The starting design is a 117-residue nanobody modelled against the bacterial ribonuclease VapC. Any effects on binding described here, however plausible, are only predictions, and the structures too are computed rather than measured.

Target sequence: MTVLADTSVWIDHWQRGNPRLAQLLEGSAVVIHPFVLGEIALGHVTARAEVLADLATLESPRVAEHDEVLALIERRRLWGRGIGWVDAHLLASALLDRIRLWTLDARLARVARELGAAA

Starting nanobody: DVQLVESGGGVVQPGGSLRLSCVASGYTRLIRSTGWYRQAPGKEREKVAHITSGGITNYADSAKGRFTISRDESKNTVYLQMNSLRPEDTAAYYCRANLYFRTRPYWGQGTLVTVSS

Here is the predicted structure of the unmutated complex.
Amino acid sequence: MTVLADTSVWIDHWQRGNPRLAQLLEGSAVVIHPFVLGEIALGHVTARAEVLADLATLESPRVAEHDEVLALIERRRLWGRGIGWVDAHLLASALLDRIRLWTLDARLARVARELGAAA
Amino acid sequence: DVQLVESGGGVVQPGGSLRLSCVASGYTRLIRSTGWYRQAPGKEREKVAHITSGGITNYADSAKGRFTISRDESKNTVYLQMNSLRPEDTAAYYCRANLYFRTRPYWGQGTLVTVSS
């Protein structure tokens, strides 16, 4: 099963190791969203060149257009749920490509389950 | 997550040879590189050699010409062939793996090499 892992999952993996992520990576079942890559690139990353090179080998899902994300927010009433703009983009991409979003953030995970997009 | 188990250490006389083995298990397809490090009593751990998943090798100056690192992919094993051993090679030898998508290395438990008369 192909999974879109958000920034929280990647940080957990680097800090503590994440066996589920390792298994999915070994099976080539992980995609990275360009906005997740952007968030990682803005952070303080140990072994930065190696991390970014590794992430560049992963496939990316389609990125929803701005208006598509706004429409999703309105249609599914995503406002006021404690999720951000990048989170909404991740949800939109997961729905577009029919893949599952994996996050350690409880609020985003709940929204993903309600949309049928939770990993 | 990988686990690394070293073997092949022992006691040899100067000029002798030993072959160390490091067997990897777990998510071994994620291994970027495997290397041998050593630590003599009272000294800092130092690199001896490493080999990448693509087969590129690198040696510390103290090991060049005497030690050879190699890999058997079918056994998930990396070897260190040590020839012309000297008393200065006496140390605990550790296998270290770096994985793709991880920032910290994995270490084995070590195997002891003693070179003495």

Residues are numbered sequentially along each chain, not by an antibody scheme. The nanobody meets a largely helical surface with two loops. In CDR1, Tyr27 and Leu30 lie against the target helix running from Ala22 to Glu26, Thr28 and Arg29 make backbone hydrogen bonds to that glutamate, and Arg32 forms a salt bridge with the target's Asp54. In CDR3, Phe101 sits among the target's Trp10, Leu25, Leu55 and Leu58, while residues 102 to 104 follow the target from His13 to Gln15.

## Variant 1: Tyr27→Trp

With Tyr27→Trp in CDR1, the modelled interface deteriorates sharply. The tyrosine rests on the target's Ala22, Gln23 and Glu26, whereas the variant cannot be placed reliably, leaving no contacts to explain the loss. The starting design remains the current lead.

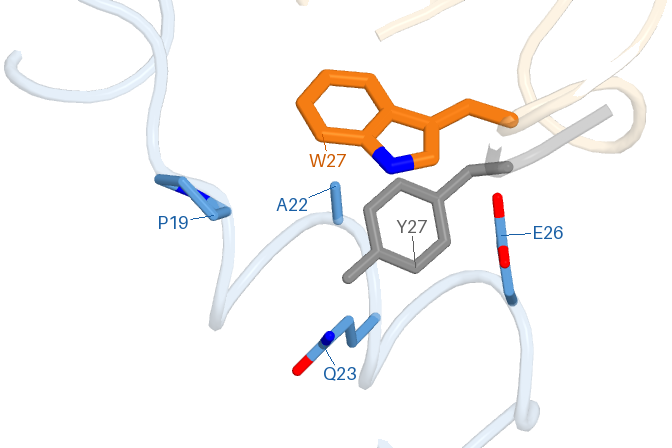
Tyr27→Trp near the target's Pro19, Ala22, Gln23 and Glu26, with the old side chain gray, the new one orange and target residues blue. Dashes in these pictures mark polar contacts in a single prediction; some don't hold up in repeat predictions, and the text doesn't count them.

## Variant 2: Gly26→Asn

Gly26→Asn leaves the modelled interface essentially unchanged. The binder's glycine only grazes the target's Glu26, and the asparagine finds no lasting partner. Neighboring Tyr27 loses its contact with that glutamate at little apparent cost. The change is not kept.

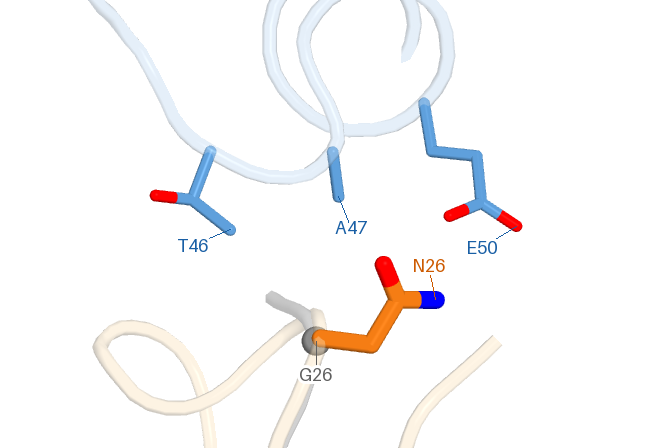
Gly26→Asn with the target's Thr46, Ala47 and Glu50, the old binder overlaid on the new pose.

## Variant 3: Arg102→Phe

In CDR3, Arg102→Phe is predicted to stabilize the complex. The arginine touches the target's His13 and hydrogen-bonds to the backbone of His13 and Trp14. Phenylalanine gives up those bonds but lies against both His13 and Ala22, and the binder's Thr103 now reaches the target's Thr46. In exchange, Tyr27 and Leu30 lose touch with the target's Gln23 and Ala22, respectively. Burying a nonpolar ring here seems worth more than polar bonds for which water competes. This variant becomes the current lead.

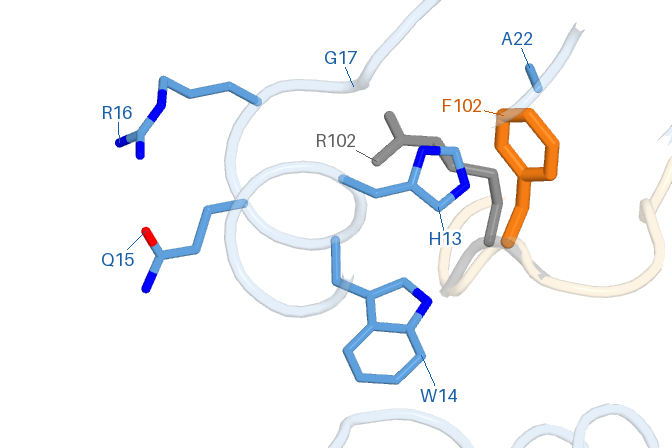
Arg102→Phe beside the target's His13, Trp14 and Ala22.

## Variant 4: Gly26→Trp, Phe101→Tyr, Phe102→Asp

Together, Gly26→Trp, Phe101→Tyr and Phe102→Asp are computed to be strongly unfavorable. Trp26 makes no stable contact. Tyr101 keeps its backbone hydrogen bonds and adds a bond to the target's Thr57, but no longer lies against Trp10 or Leu55. Asp102 merely brushes the target's His13 and Trp14. The binder also shifts, and Arg29 loses its backbone bond to the target's Glu26. Lost nonpolar packing is a plausible cause, though no single change can be blamed.

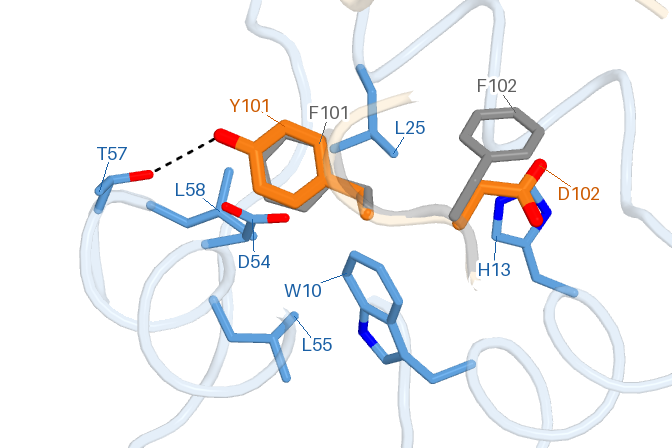
Phe101→Tyr and Phe102→Asp among the target's Trp10, His13, Leu25, Leu55 and Thr57.

## Variant 5: Phe101→Ile

Phe101→Ile is predicted to destabilize the complex severely. Phenylalanine fills a hollow lined by the target's Trp10, Leu25, Asp54, Leu55 and Leu58, with backbone hydrogen bonds to His13, Trp14 and Asp54. With isoleucine, no dependable binding position emerges. Both residues are hydrophobic, so the size and flatness of the ring probably matter too.

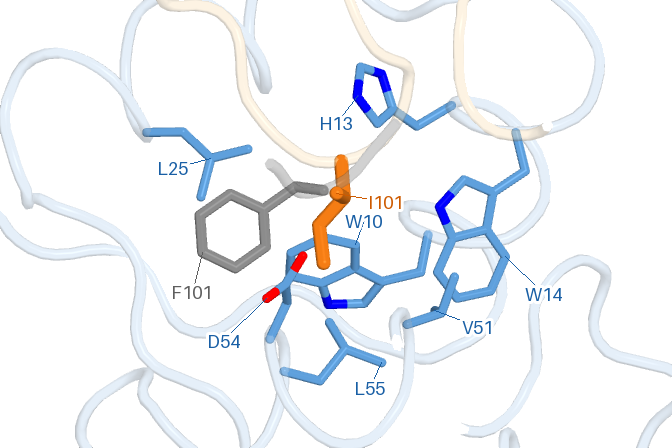
Phe101→Ile amid the target's Trp10, Trp14, Leu25, Asp54 and Leu55.

## Variant 6: Arg29→Lys

The change Arg29→Lys is computed to be about neutral. Lysine keeps both the packing and the backbone hydrogen bond with the target's Glu26, as one might expect of another long, positive side chain. The binder's Leu30 regains the target's Ala22, but the current lead stands.

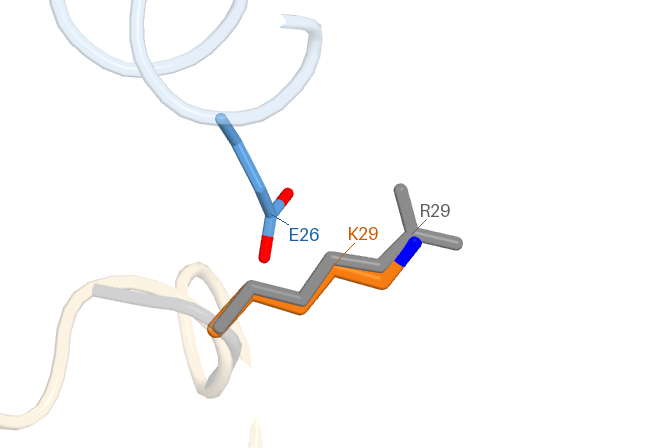
Arg29→Lys next to the target's Glu26.

## Variant 7: Phe101→His

When Phe101→His is introduced, the modelled interface deteriorates badly. The phenylalanine's close fit against the target's Trp10 and leucines gives way to an uncertain placement. Histidine is flat and aromatic, but smaller and more polar. Taken with isoleucine, this suggests that the hollow needs a ring that is both large and nonpolar.

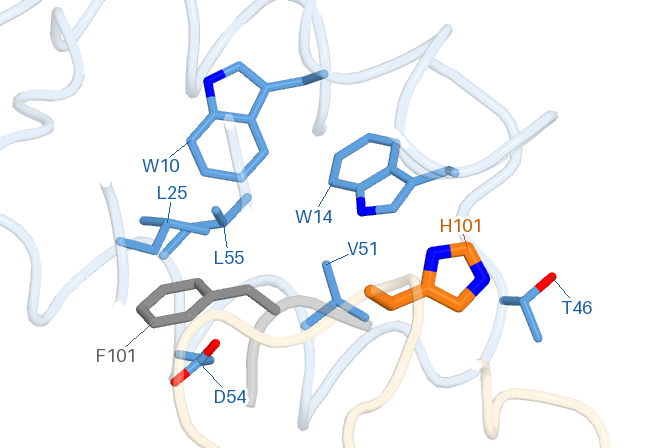
Phe101→His amid the target's Trp10, Trp14, Leu25, Asp54 and Leu55.

## Variant 8: Arg29→Tyr, Phe101→Ile, Thr103→Ile

Combining Arg29→Tyr, Phe101→Ile and Thr103→Ile is computed to be highly unfavorable. In the current lead, these positions meet the target at Glu26, the hydrophobic hollow, and Trp14 and Thr46, respectively. The variant has no trustworthy pose. Phe101→Ile does similar damage alone, so we learn little about the other two changes.

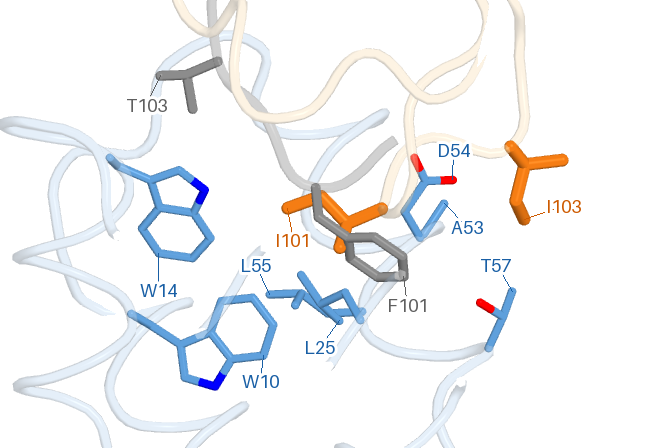
Phe101→Ile and Thr103→Ile with the target's Trp10, Trp14, Leu25 and Leu55.

## Variant 9: Thr103→Ala

Thr103→Ala is predicted to destabilize the complex greatly. Threonine touches the target's Trp14 and Thr46, while alanine reaches only Trp14. CDR1 adjusts as well: Tyr27 gains contact with the target's Gln23 and a hydrogen bond to the backbone of Pro19, but Arg29 loses its backbone bond to the target's Glu26. The branched side chain may help seat the whole binder.

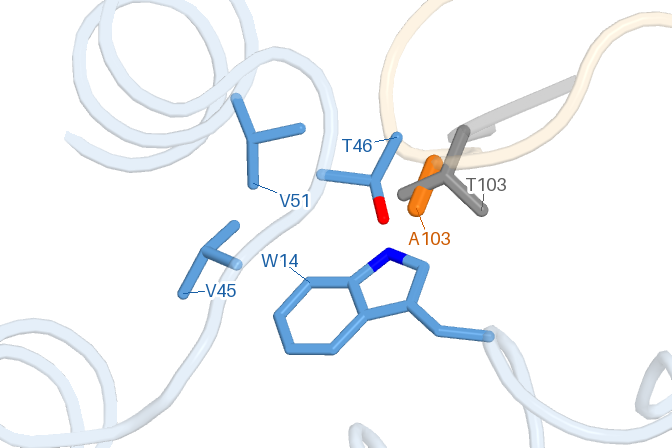
Thr103→Ala near the target's Trp14, Val45, Thr46 and Val51.

## Variant 10: Phe102→Thr

The modelled interface deteriorates with Phe102→Thr. Where the ring lies against the target's His13 and Ala22, threonine only skims His13, Trp14 and Val51. The binder's Tyr27 and Leu30 recover their contacts with the target's Gln23 and Ala22, which evidently does not compensate. A broad nonpolar face again appears useful at position 102.

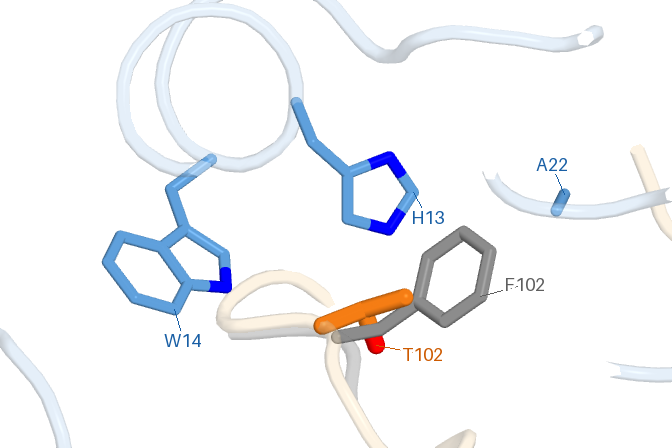
Phe102→Thr beside the target's His13, Trp14 and Ala22.

## Variant 11: Arg32→Ile

Arg32→Ile, in CDR1, is computed to be very unfavorable. Arginine lies along the target's Glu50 and pairs with Asp54, whereas the isoleucine variant finds no convincing position. A short hydrocarbon side chain cannot complement two acidic residues, which is the likely problem.

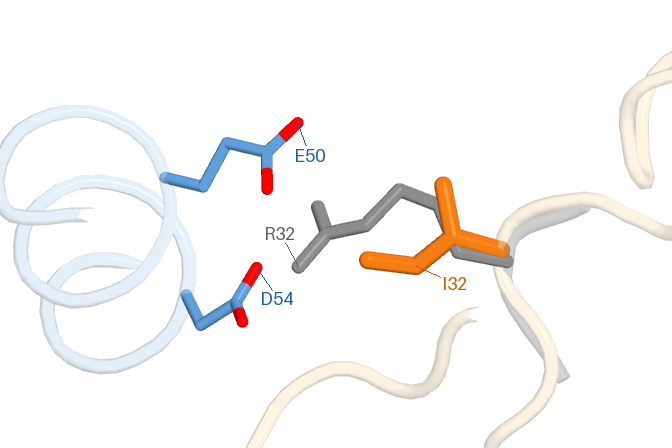
Arg32→Ile with the target's Glu50 and Asp54, the variant overlaid on the earlier design's pose.

## Variant 12: Leu30→Lys

Leu30→Lys is predicted to destabilize the complex markedly. Leucine nestles against the target's Leu25 and Glu26, and lysine trades this for a salt bridge to the glutamate. The binder moves, Tyr27 leaves the target's Ala22, and both Thr28 and residue 29 lose their backbone bonds to the target's Glu26. The new ion pair seems a poor exchange for nonpolar packing that holds the loop in place.

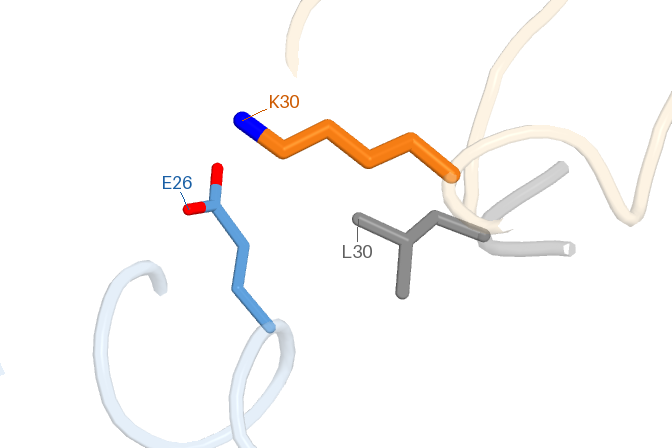
Leu30→Lys at the target's Glu26, the old binder overlaid on the new pose.

## Variant 13: Arg32→Ala

With Arg32→Ala, the modelled interface deteriorates steeply. Alanine keeps neither the packing on the target's Glu50 nor the salt bridge to Asp54. Since small and bulky nonpolar replacements both fare poorly, arginine's charge and reach are probably what count.

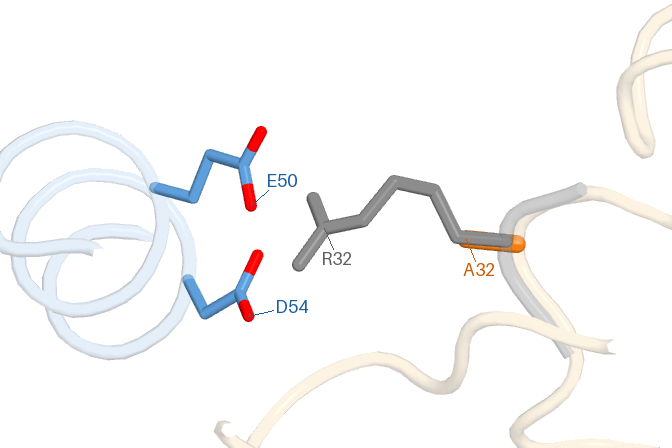
Arg32→Ala opposite the target's Glu50 and Asp54.

## Variant 14: Thr103→Trp

The change Thr103→Trp is computed to be unfavorable. Tryptophan touches the same target residues as threonine, Trp14 and Thr46, so the contacts alone do not explain the decline. Considered alongside alanine, it suggests a space suited to an intermediate size.

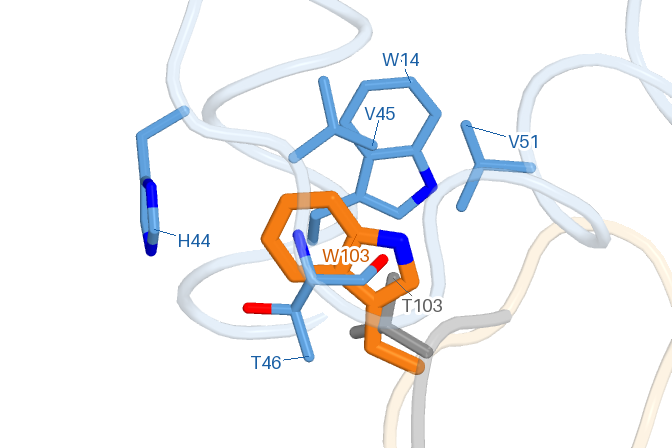
Thr103→Trp near the target's Trp14, His44, Thr46 and Val51.

## Variant 15: Leu30→Asn

A large destabilization of the complex is predicted for Leu30→Asn. Leucine's packing on the target's Leu25 and Glu26 gives way to an unreliable pose. Asparagine is similar in size but polar, so, as with lysine, the loss of hydrophobic character is the likely cause.

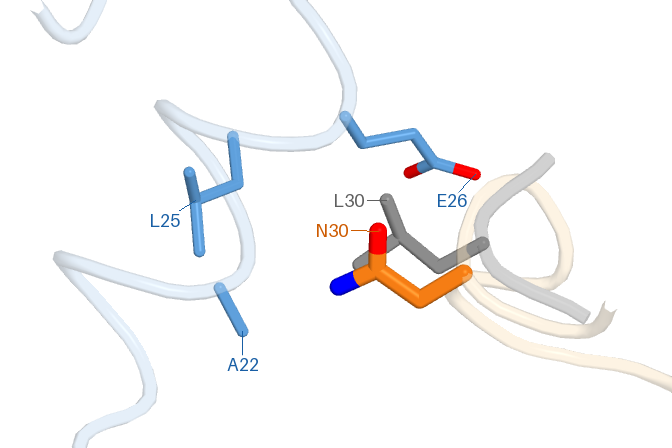
Leu30→Asn with the target's Ala22, Leu25 and Glu26, the variant overlaid on the earlier design's pose.

## Variant 16: Tyr27→Trp, Arg29→Lys, Thr103→Val

With Tyr27→Trp, Arg29→Lys and Thr103→Val together, the modelled interface improves. Tyr27 touches only the target's Ala22, while tryptophan spans Pro19, Ala22 and Glu26. Lys29 preserves arginine's contacts, and Leu30 regains the target's Ala22. Val103, shaped like threonine but without the hydroxyl, keeps the target's Trp14 and Thr46.

Added nonpolar contact may explain the gain, but credit cannot be assigned to one change. Tyr27→Trp alone fared very poorly in the starting design, so its effect appears to depend on the surrounding sequence. All three changes pass into the current lead.

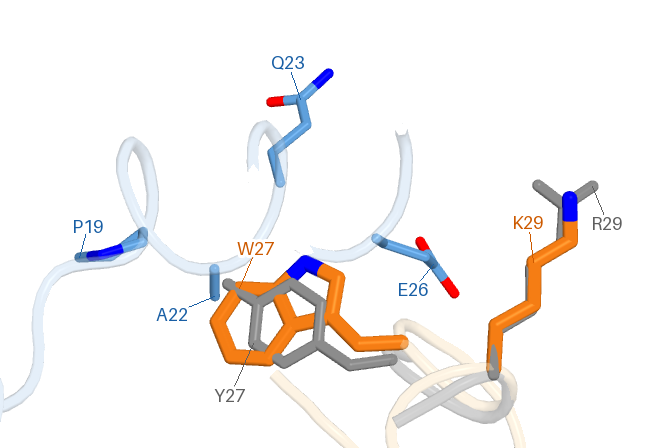
Tyr27→Trp and Arg29→Lys along the target's Pro19, Ala22, Gln23 and Glu26.

## Variant 17: Thr28→Lys

Thr28→Lys is computed to be deeply unfavorable. Threonine makes a backbone hydrogen bond to the target's Glu26, and the lysine variant cannot be positioned with confidence. Lysine could in principle make the same bond, so the contacts leave the cause open. Threonine may help shape the loop.

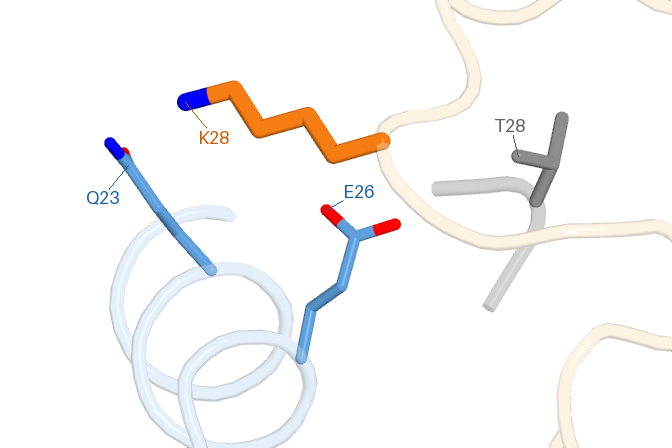
Thr28→Lys with the target's Gln23 and Glu26, the variant overlaid on the earlier design's pose.

## Variant 18: Lys29→Asn, Tyr100→Gly, Arg104→Lys

The trio Lys29→Asn, Tyr100→Gly and Arg104→Lys is predicted to destabilize the complex substantially. Asn29 retains its contacts with the target's Glu26 and adds a hydrogen bond. Gly100 hardly reaches the target's Asp54, on which tyrosine rests. Arg104 by now only brushes the target's Gln15 and Arg16, and lysine has no consistent contact. Thr28 also loses its backbone bond, and Arg32 its packing on the target's Glu50. Flexible glycine might loosen CDR3, but the three effects cannot be separated.

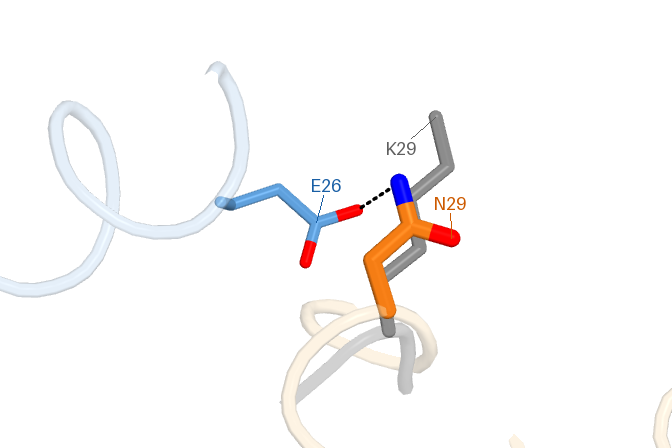
Lys29→Asn next to the target's Glu26.

## Variant 19: Arg104→Trp

For Arg104→Trp, the computed effect is favorable. Arginine makes only glancing contact with the target's Gln15 and Arg16, whereas tryptophan settles against His13, Trp14 and Gly17. Its broad ring probably buries surface that the flexible, charged side chain leaves exposed. The change is kept.

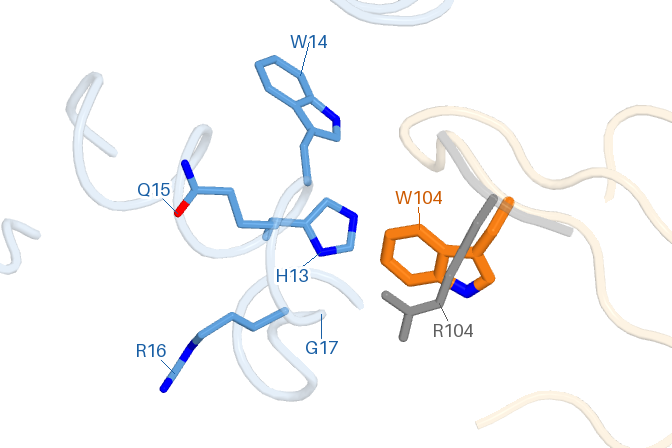
Arg104→Trp beside the target's His13, Trp14, Gln15, Arg16 and Gly17.

## The final design

Variant 19 is the best design overall, with a confidently modelled interface that is greatly improved over the start. It carries Tyr27→Trp, Arg29→Lys, Arg102→Phe, Thr103→Val and Arg104→Trp.

Final nanobody: DVQLVESGGGVVQPGGSLRLSCVASGWTKLIRSTGWYRQAPGKEREKVAHITSGGITNYADSAKGRFTISRDESKNTVYLQMNSLRPEDTAAYYCRANLYFFVWPYWGQGTLVTVSS

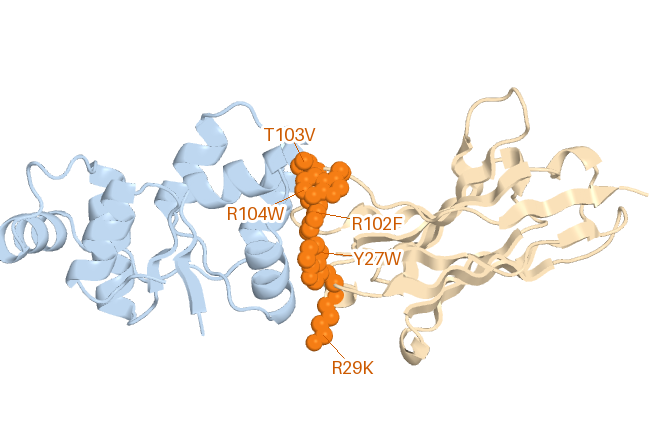
The final complex, with the target pale blue, the binder pale orange and side chains that differ from the start as orange spheres.

## What the predictions favor

In CDR3, the predictions favor phenylalanine at 101, filling the hollow formed by the target's Trp10, Leu25, Leu55 and Leu58. Around the target's His13 and Trp14, they favor aromatic rings at binder positions 102 and 104, with a modest branched residue, threonine or valine, at 103.

In CDR1, they favor hydrophobic Leu30 against the target's Leu25, and Arg32, which in the final design forms salt bridges with both Glu50 and Asp54 of the target. Thr28 and either arginine or lysine at 29 supply backbone hydrogen bonds to the target's Glu26. Tryptophan at 27 is supported only in combination with other changes.

The predictions argue against smaller or more polar residues at 101, polar ones at 30, nonpolar ones at 32, lysine at 28, threonine at 102, and very small or very large side chains at 103. A new salt bridge or hydrogen bond is not expected to help if it costs the packing and backbone bonds that hold the two loops on the target.